# Changing a nanobody against the DUF2442 domain-containing protein from Candidatus Accumulibacter

Target, DUF2442 domain-containing protein: MESVVRVVPKDGYLLELWFNTGDHRLFDARPYLQKGVFTRLQNVALFKQAYVALDTVCWPGDLDIAPETLFDRSTPLQTD

Starting binder, a nanobody (each chain is numbered straight through from 1): QVQLVESGGGLVQAGGSLRLSCAASGSISSFNIMGWYRQAPGKQRELVAAILSSGEILYADSVKGRFTLSRDNAKNTVYLQMNSLKPEDTAVYYCNVGSLGDYWGQGTQVTVSS

Folding the sequences together gives this model.
């Protein structure tokens, strides 16, 4: 089970992610920000408040994305 | 109000090279990201390479060292130089520019034969 251990929000609604597996990945959040309560994250200041909780990425206001989604829909980054 | 013109795909033998181009028109000051994604049949669309408004360039692990993203600011054009191509690079490559309200190209097929 993949768990997020670190997140860094980047320009363009991207998240740089590190998982407990040692995976380092880049997640494009833009498709998810068109949906329901996640539209609030279109506010860049709120998006950049991403933090790790509950083994995944969370935002203020009880928003989170499942860690499986973050892993499955992200792109591996070079570990070096 | 942004138009994208992609070019450069095709069929190439393994070990070969291709150069993709994506010319964007319209206001570039609203872009936070410019780059390329790809999608192989039955797979999810994945990032290949992108340049961020900060100037940072990101590469997928699978292409780093083989692909080079560059930008011609005068032409609002990004280029993807693809060297040492492998059959697993076979996909439709999509240009993407924007941030939230983003623009996608129609896609260009890249096929790498062994």
């Amino acid at each position: 089970m993949e768990s997020v251990v670190r997140v860094v929000p980047k320009d363009g609604y991207l998240l740089e992610l590190w998982f407990n597996t040692g995976d380092h990945r880049l997640f494009d959040a833009r498709p998810y920000l068109q949906k329901g309560v996640f539209t609030r994250l279109q506010n860049v200041a709120l998006f950049k408040q991403a933090y790790v909780a509950l083994d995944t990425v969370c935002w203020p206001g009880d928003l989170d994305i499942a860690p499986e989604t973050l892993f499955d829909r992200s792109t591996p980054l070079q570990t070096d | 109000q942004v138009q994208l013109v992609e070019s450069g795909g095709g069929l190439v033998q393994a070990g070969g090279s291709l150069r993709l181009s994506c010319a964007a028109s319209g206001s570039i000051s609203s872009f936070n990201i410019m780059g390329w994604y790809r999608q192989a049949p039955g797979k999810q669309r994945e990032l290949v390479a992108a340049i961020l408004s900060s100037g940072e360039i990101l590469y997928a692990d699978s292409v780093k060292g083989r692909f080079t993203l560059s930008r011609d600011n005068a032409k609002n054009t990004v280029y993807l130089q693809m060297n040492s191509l492998k059959p697993e690079d076979t996909a439709v490559y999509y240009c993407n520019v924007g941030s939230l309200g983003d623009y996608w190209g129609q896609g260009t097929q890249v096929t790498v034969s062994s």

All structures and changes in binding described here were computed with a structure prediction model and its score; none was measured in a lab.

1. Q: The first variant joins Y59F + S99T. Y59, in the binder's CDR2, lightly brushes the target's P76, L77 and Q78, while S99, in CDR3, offers a backbone hydrogen bond to the target's R30. What happens when both change?

A: Almost nothing: the variant is predicted to bind about as well, so the starting design stays the incumbent. F59 now shares a backbone-to-backbone hydrogen bond with Q78, and T99 keeps the bond to R30. Since both bonds use the binder's backbone, they probably depend little on which side chain is present.

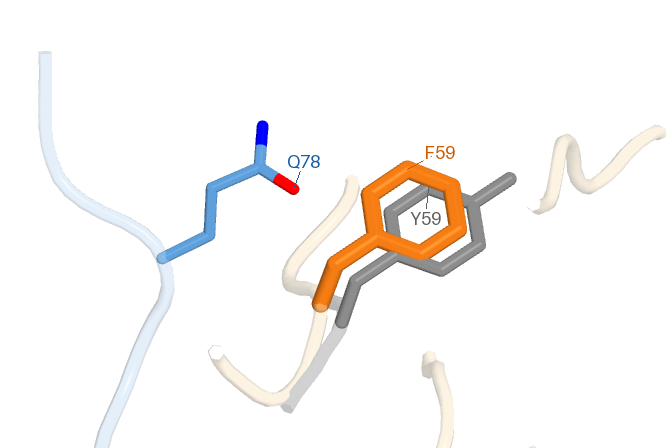
Close-up of Y59F with the target's Q78; the old side chain is gray, the new one orange and the target's residues blue. These views use one predicted model apiece and draw its polar contacts as dashes; a bond that most other predictions lack is treated as absent in the text.

2. Q: Next comes I33L + S53Y. The binder's I33, in CDR1, packs against the target's L14 and R30, and S53, in CDR2, hydrogen-bonds to D11. Does a reshaped greasy residue plus a large aromatic one help?

A: This variant is inferior by the score, and the incumbent stays. The model settles on no reliable placement for either new residue, so there are no contacts to compare. Tyrosine is far bulkier than serine and may fit poorly beside D11, but the two mutations can't be separated.

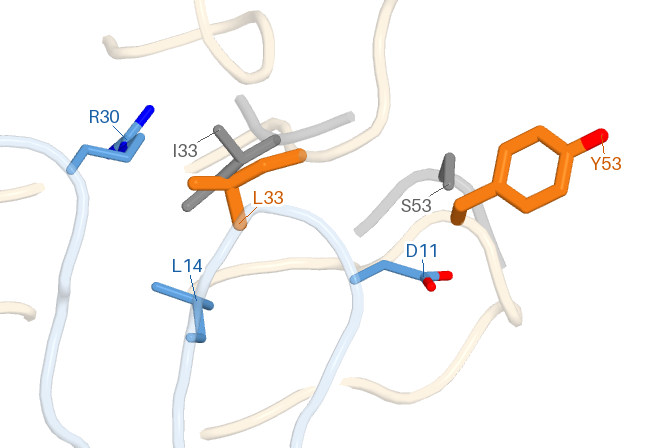
Close-up of S53Y and I33L with the target's D11, L14 and R30.

3. Q: S53K + Y59N changes two CDR2 positions. S53 hydrogen-bonds to the target's D11, and Y59 only skims P76, L77 and Q78. What do a positive charge and a small amide do here?

A: The variant is predicted to bind better and becomes the incumbent, carrying both mutations forward. K53 lies near D11 without firm contact, while N59 packs against Q78 and shares a backbone-to-backbone hydrogen bond with it. Lysine's positive charge plausibly suits the acidic D11, though either mutation could be responsible for the gain.

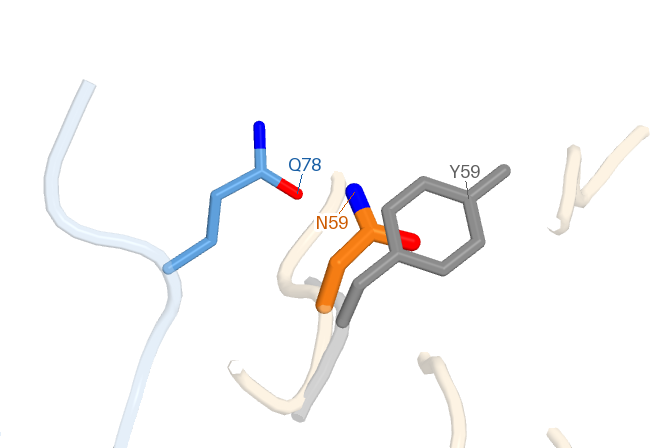
Close-up of Y59N with the target's Q78.

4. Q: S54D + N59Y follows, also in CDR2. S54 sits lightly against the target's D11; N59 has its packing and backbone bond with Q78. Can the binder take an acid at 54 and a tyrosine again at 59?

A: By the score it is inferior, and the incumbent holds. D54 ends up close to D11, and Y59 merely grazes L77, losing both interactions with Q78. Two negative charges side by side repel, which is a likely part of the cost.

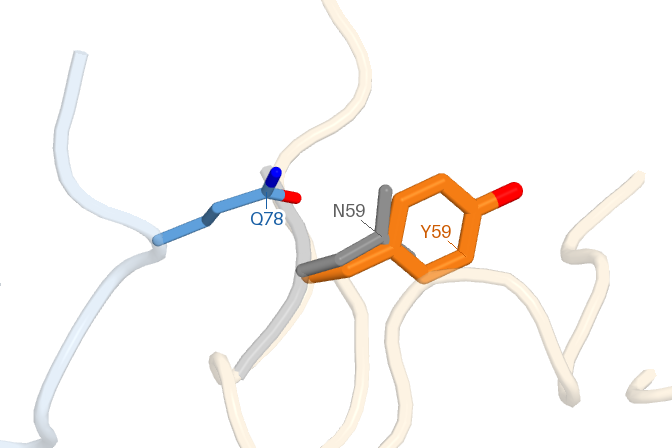
Close-up of N59Y with the target's Q78.

5. Q: K53R + E56W also falls within CDR2. K53 hovers near the target's D11. E56 forms a salt bridge with K10, although it also lies near the acidic E16. What if the lysine becomes arginine and the glutamate tryptophan?

A: Binding is predicted to be much worse, so the incumbent remains. Neither new residue is placed with confidence. Arginine keeps the positive charge at 53, but tryptophan has no charge with which to pair with K10, and that may account for some of the loss.

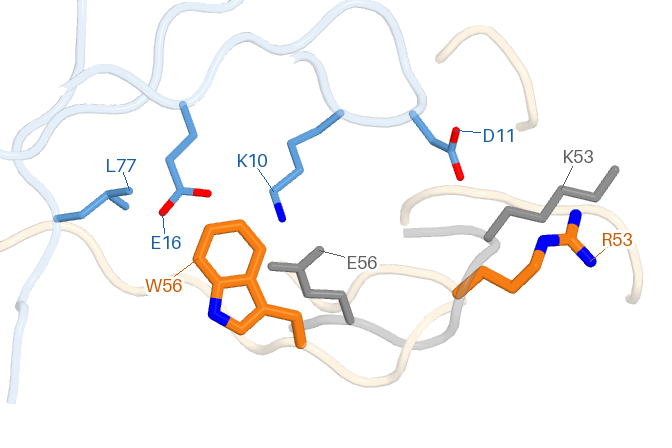
Close-up of E56W and K53R with the target's K10, D11, E16 and L77.

6. Q: N32D + G98R puts a charge into each of two loops. N32, in CDR1, packs against the target's D11, and G98, in CDR3, just reaches R30. How do these charges fare?

A: Badly: the variant is much inferior by the score, and the incumbent is unchanged. No dependable placement emerges for D32 or R98. Each mutation matches the charge of the target residue its predecessor touched, acid near D11 and base near R30, so repulsion is a reasonable suspect.

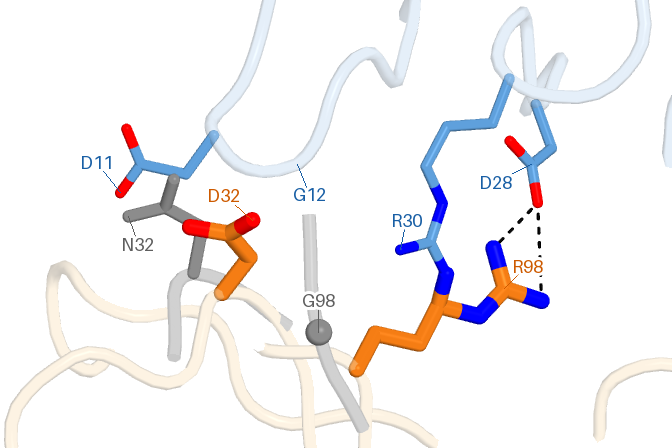
Close-up of G98R and N32D with the target's D11, G12, D28 and R30.

7. Q: In L58V + N96H, the CDR2 residue L58 packs on the target's K10 and L26, and the CDR3 residue N96 hydrogen-bonds to R30. Will a shorter greasy side chain and an imidazole ring do the same jobs?

A: Apparently not. The variant is predicted to bind far worse, and the incumbent stays. Neither replacement is placed reliably. Valine is shorter than leucine and may cover less of L26, but the histidine could matter just as much.

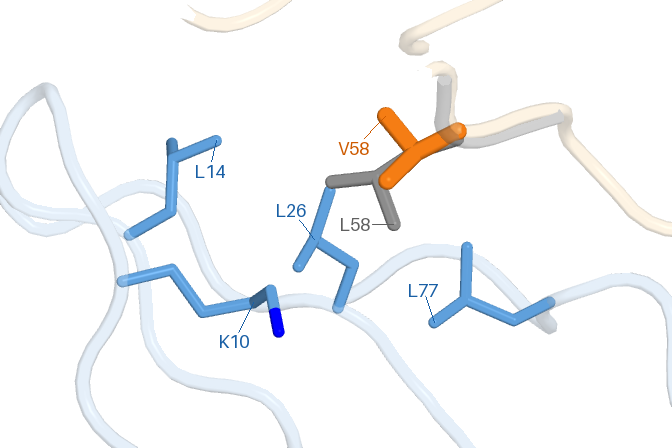
Close-up of L58V with the target's K10, L14, L26 and L77, the variant laid onto the earlier design's pose.

8. Q: L100N + D102G alters CDR3 twice. L100 packs on the target's Y13 and Q42, while D102 makes a salt bridge with R30. What remains after a polar swap and the removal of a charged side chain?

A: Too little, it seems: the variant is inferior by the score and is set aside. N100 does hydrogen-bond to Y13 and pack on it, but G102 scarcely meets R30, and the unchanged L58 loses its packing on K10. Glycine has no side chain to pair with the arginine, a probable contributor.

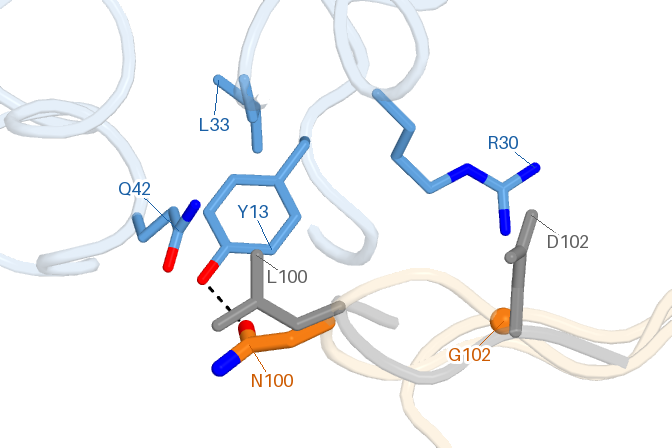
Close-up of L100N and D102G with the target's Y13, R30, L33 and Q42.

9. Q: N32H + N59W brings in two rings. N32 packs on the target's D11, and N59 both packs on Q78 and shares a backbone bond with it. Is there room for them?

A: There seems to be, with no clear gain: predicted binding is level, and the incumbent stays. H32 touches D11 only lightly, and W59 keeps both interactions with Q78. Elsewhere L47 gains packing on L26, while L58 lets go of K10 and D102 loses its salt bridge with R30. These gains and losses may roughly cancel.

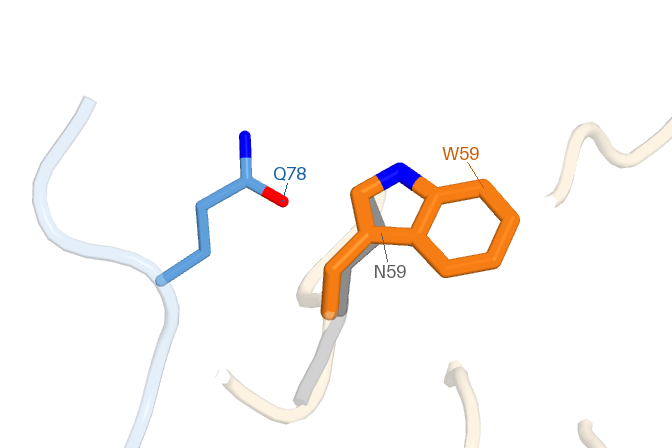
Close-up of N59W with the target's Q78.

10. Q: N32I + N59S tests the same two positions, where N32 packs on the target's D11 and N59 holds Q78 by packing and a backbone bond. What do a greasy residue and a smaller polar one offer?

A: The variant is predicted to bind worse, leaving the incumbent in place. I32 finds no lasting partner on the target, S59 keeps the backbone bond to Q78 but not the packing, and L58 no longer packs on K10. Serine's shorter side chain probably gives Q78 less to rest against.

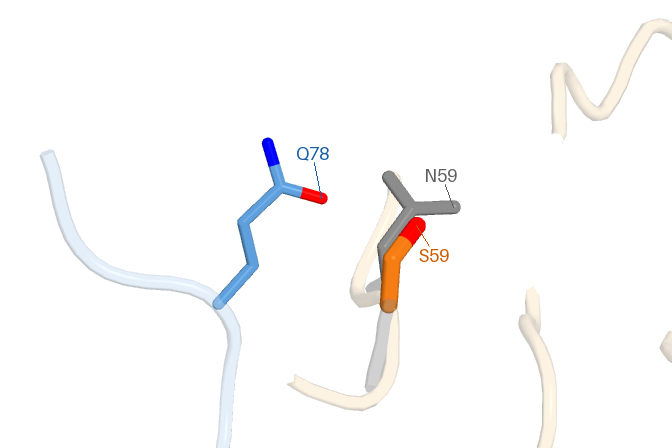
Close-up of N59S with the target's Q78.

11. Q: N59Y + G98W adds two aromatics. N59 packs on and bonds with the target's Q78, and G98 only just meets R30. Does the added bulk pay?

A: Not by the score, which rates the variant inferior; the incumbent stays. W98 does pack on G12, Y13 and R30. Y59, however, only skims P76, L77 and Q78, and two neighbors lose ground: L58 leaves K10, and L100 leaves Y13 and Q42. The large tryptophan may be displacing contacts as well as adding them.

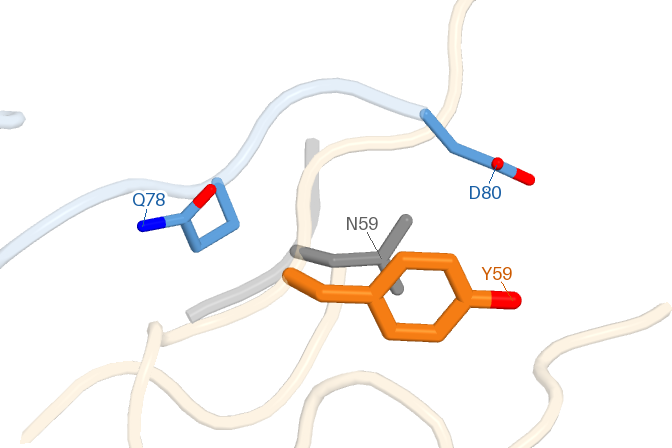
Close-up of N59Y with the target's Q78 and D80.

12. Q: S99Q + L100W enlarges two adjacent CDR3 residues. S99 lightly touches the target's Y13 and R30; L100 packs on Y13 and Q42. Can the loop use the extra size?

A: The prediction says no: binding is worse, and the incumbent holds. Q99 has no stable contact. W100 packs on Y13 and V44, but D102's salt bridge with R30 disappears. Losing that charge pair may hurt, though variant 9 lost it too without a clear penalty.

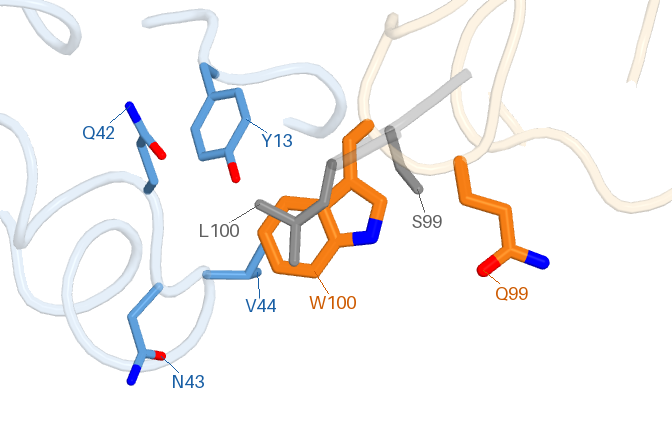
Close-up of L100W and S99Q with the target's Y13, Q42, N43 and V44, the old binder laid onto the new pose.

13. Q: K53R + L100G pairs a conservative swap in CDR2 with a drastic one in CDR3. K53 lies near the target's D11, and L100 packs on Y13 and Q42. Which matters more?

A: The pair can't tell us, but together they are predicted to bind much worse, and the incumbent stays. The model is unsure where either residue goes. Glycine gives up the whole greasy side chain that met Y13 and Q42, which likely contributes.

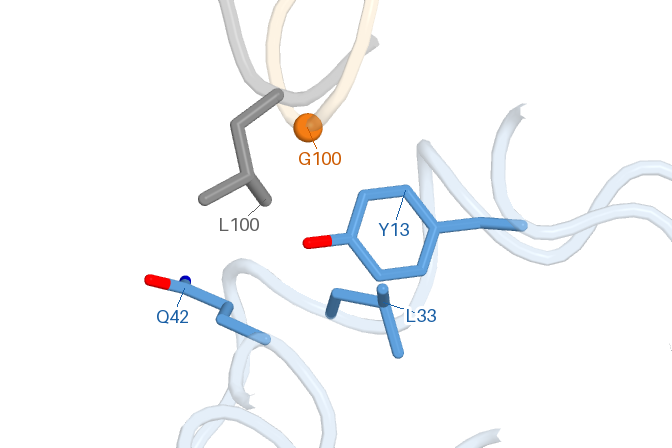
Close-up of L100G with the target's Y13, L33 and Q42, the variant laid onto the earlier design's pose.

14. Q: L58F + G98P places a larger greasy ring in CDR2 and a proline in CDR3. L58 packs on the target's K10 and L26; G98 lightly meets R30. What is the combined effect?

A: A large predicted loss, so the incumbent remains. Neither residue has a trustworthy placement. Proline is much more rigid than glycine and could upset the shape of CDR3, but this variant alone can't clear or blame the phenylalanine.

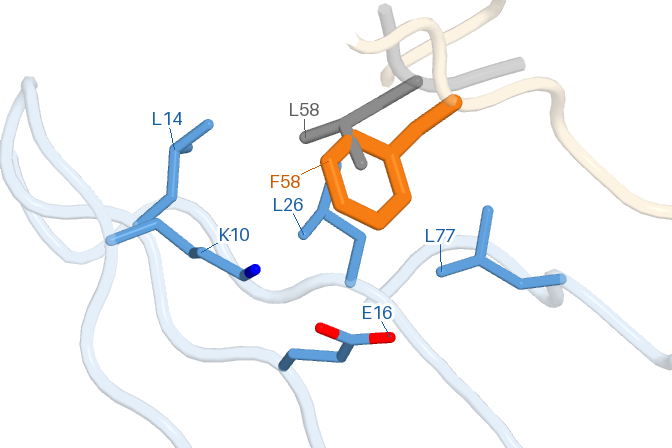
Close-up of L58F with the target's K10, L14, E16, L26 and L77.

15. Q: N32A + S99E trims one side chain and charges another. N32 packs on the target's D11, and S99 makes slight contact with Y13 and R30. Are the original side chains needed?

A: Perhaps not, since predicted binding is about the same; the incumbent stays. A32 still packs on D11, and E99 has no stable contact with the target. S99 touched little to begin with, so there was probably little to lose.

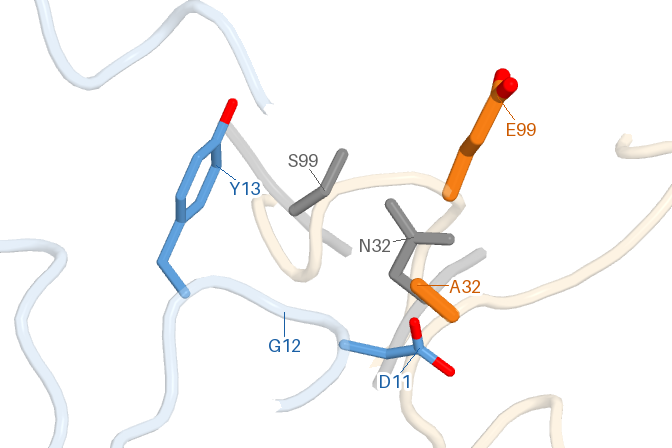
Close-up of N32A and S99E with the target's D11, G12 and Y13.

16. Q: G98L + L100Y changes CDR3 on both sides of S99. G98 barely reaches the target's R30, while L100 packs on Y13 and Q42. What if the greasy side chain sits at 98 and a tyrosine at 100?

A: The variant is superior by the score and becomes the incumbent, adding these mutations to S53K and Y59N. L98 packs on G12, whereas Y100 has no steady contact. L47 gains L26 and K53 packs on D11, while L58 gives up K10. Leucine supplies a greasy surface that glycine lacks, a plausible source of the gain.

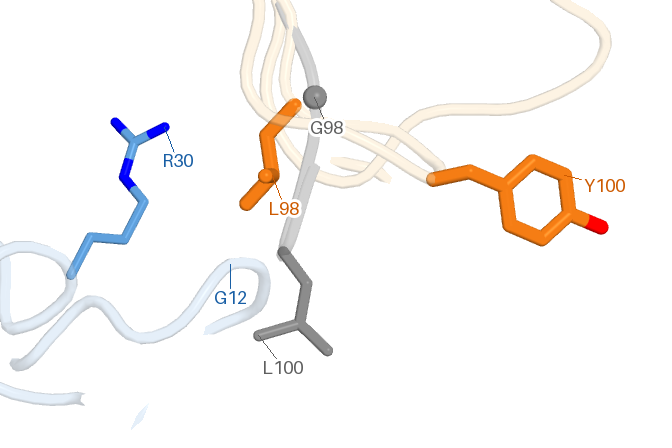
Close-up of L100Y and G98L with the target's G12 and R30, the old binder laid onto the new pose.

17. Q: I33T + L58F returns to CDR1 and CDR2. In the new incumbent, I33 packs on the target's G12 and L14, and L58 on L26. How do a smaller, more polar residue and a larger ring perform?

A: They are predicted to bind better, and both join the incumbent. T33 packs on D11 and G12, F58 spreads over K10, E16, L26 and L77, and L98 gains L14. K53's packing on D11 and S54's backbone hydrogen bond to D11 are lost. The broad phenylalanine ring probably helps by covering more of the target.

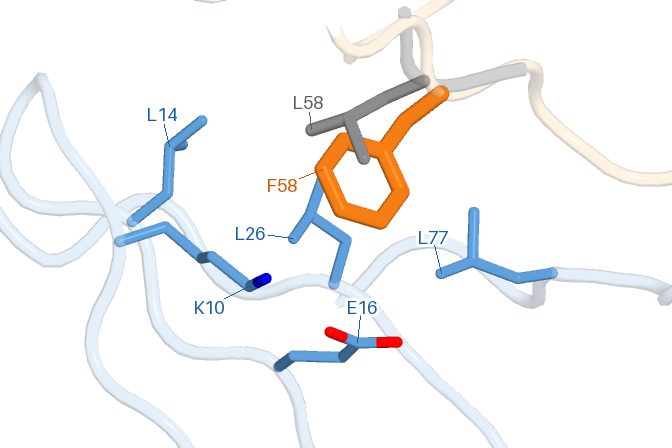
Close-up of L58F with the target's K10, L14, E16, L26 and L77.

18. Q: T33K + N96Y makes two side chains longer. T33 packs on the target's D11 and G12, and N96 hydrogen-bonds to R30. Is there space to grow?

A: The score suggests not: the variant is far inferior, and the incumbent stands. Neither residue can be placed with confidence. Lysine's charge should suit D11, so charge alone doesn't explain the drop; tyrosine's size in place of asparagine is one possible cause.

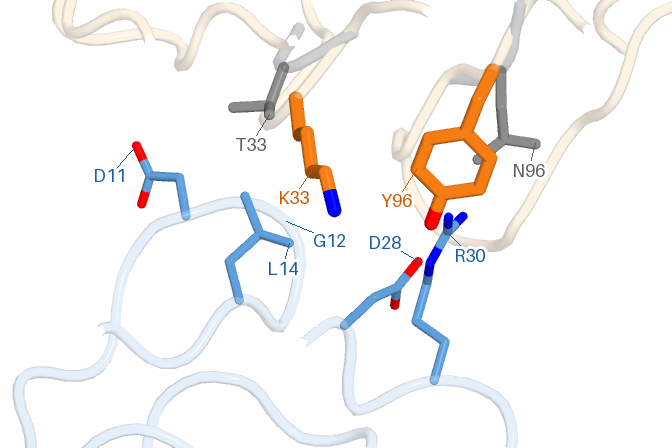
Close-up of T33K and N96Y with the target's D11, G12, L14, D28 and R30, the variant laid onto the earlier design's pose.

19. Q: N59M + L98H swaps a polar residue for a greasy one in CDR2 and does the reverse in CDR3. N59 now only grazes the target's P76 and L77, while L98 packs on G12, L14 and R30. Is that a fair trade?

A: It is predicted to bind much worse, and the incumbent is kept. M59 packs on Q78 and shares a backbone bond with it, L47 gains T75, and D102 packs on R30. H98 reaches G12 and Y13 but loses L14, where a more polar ring may suit less well. The contacts don't explain so large a drop.

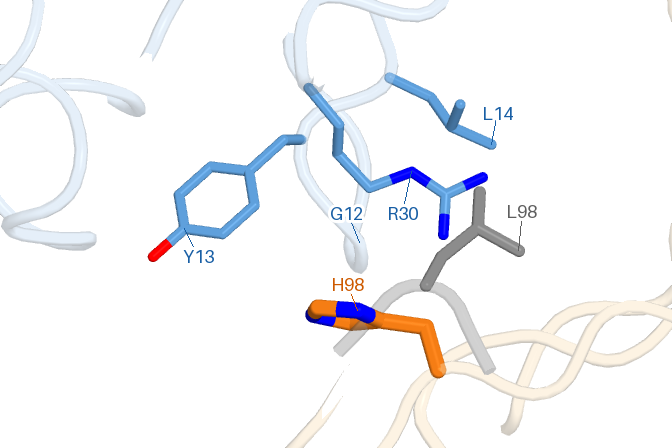
Close-up of L98H with the target's G12, Y13, L14 and R30.

The overall best is therefore variant 17, which carries I33T, S53K, L58F, Y59N, G98L and L100Y. It is predicted to bind far better than the starting design, with moderate confidence in the modelled interface.

Final binder: QVQLVESGGGLVQAGGSLRLSCAASGSISSFNTMGWYRQAPGKQRELVAAILKSGEIFNADSVKGRFTLSRDNAKNTVYLQMNSLKPEDTAVYYCNVLSYGDYWGQGTQVTVSS

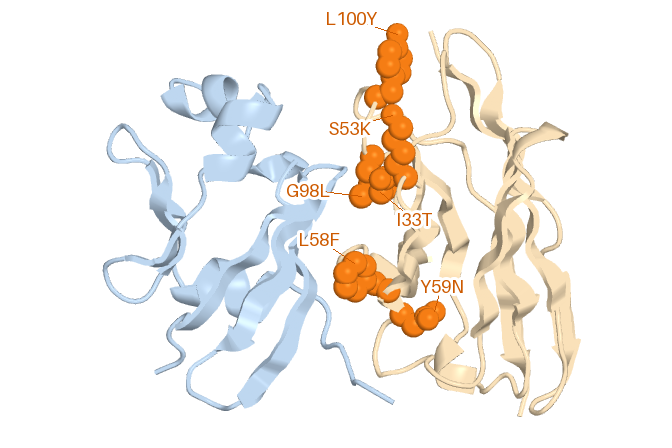
The whole final complex, with the target in pale blue, the binder in pale orange and the side chains that differ from the start as orange spheres.

What this target wants from a binder

The predictions favor greasy side chains at two places on the binder. At 58, phenylalanine covers the target's K10, E16, L26 and L77; it arrived with I33T, and it failed beside G98P, so its value may depend on its surroundings. At 98, leucine packs on G12, L14 and R30, while arginine, proline, tryptophan and histidine all scored worse in their pairings.

Around these lie polar and charged partners. E56 pairs with K10, and the one variant that replaced it lost heavily. N96 bonds to R30, and both larger rings tried there came with large losses. D102 also pairs with R30, though losing that bridge was not always costly. Near D11, lysine at 53 belongs to the best design, while both variants with arginine there did much worse; acids at 32 and 54 appeared only in losing variants, so added negative charge is best avoided here.

Position 59 favors asparagine over tyrosine in the pairings tried, although tryptophan was tolerated. Position 99 accepts threonine or glutamate with little change, and 32 accepts alanine or histidine. Position 100 is less clear: tyrosine came in with a gain but makes no steady contact itself. The framework residues Y37, Q44, L47, D61 and K64 also touch the target, but none was varied, so keeping them is the cautious choice rather than a tested one.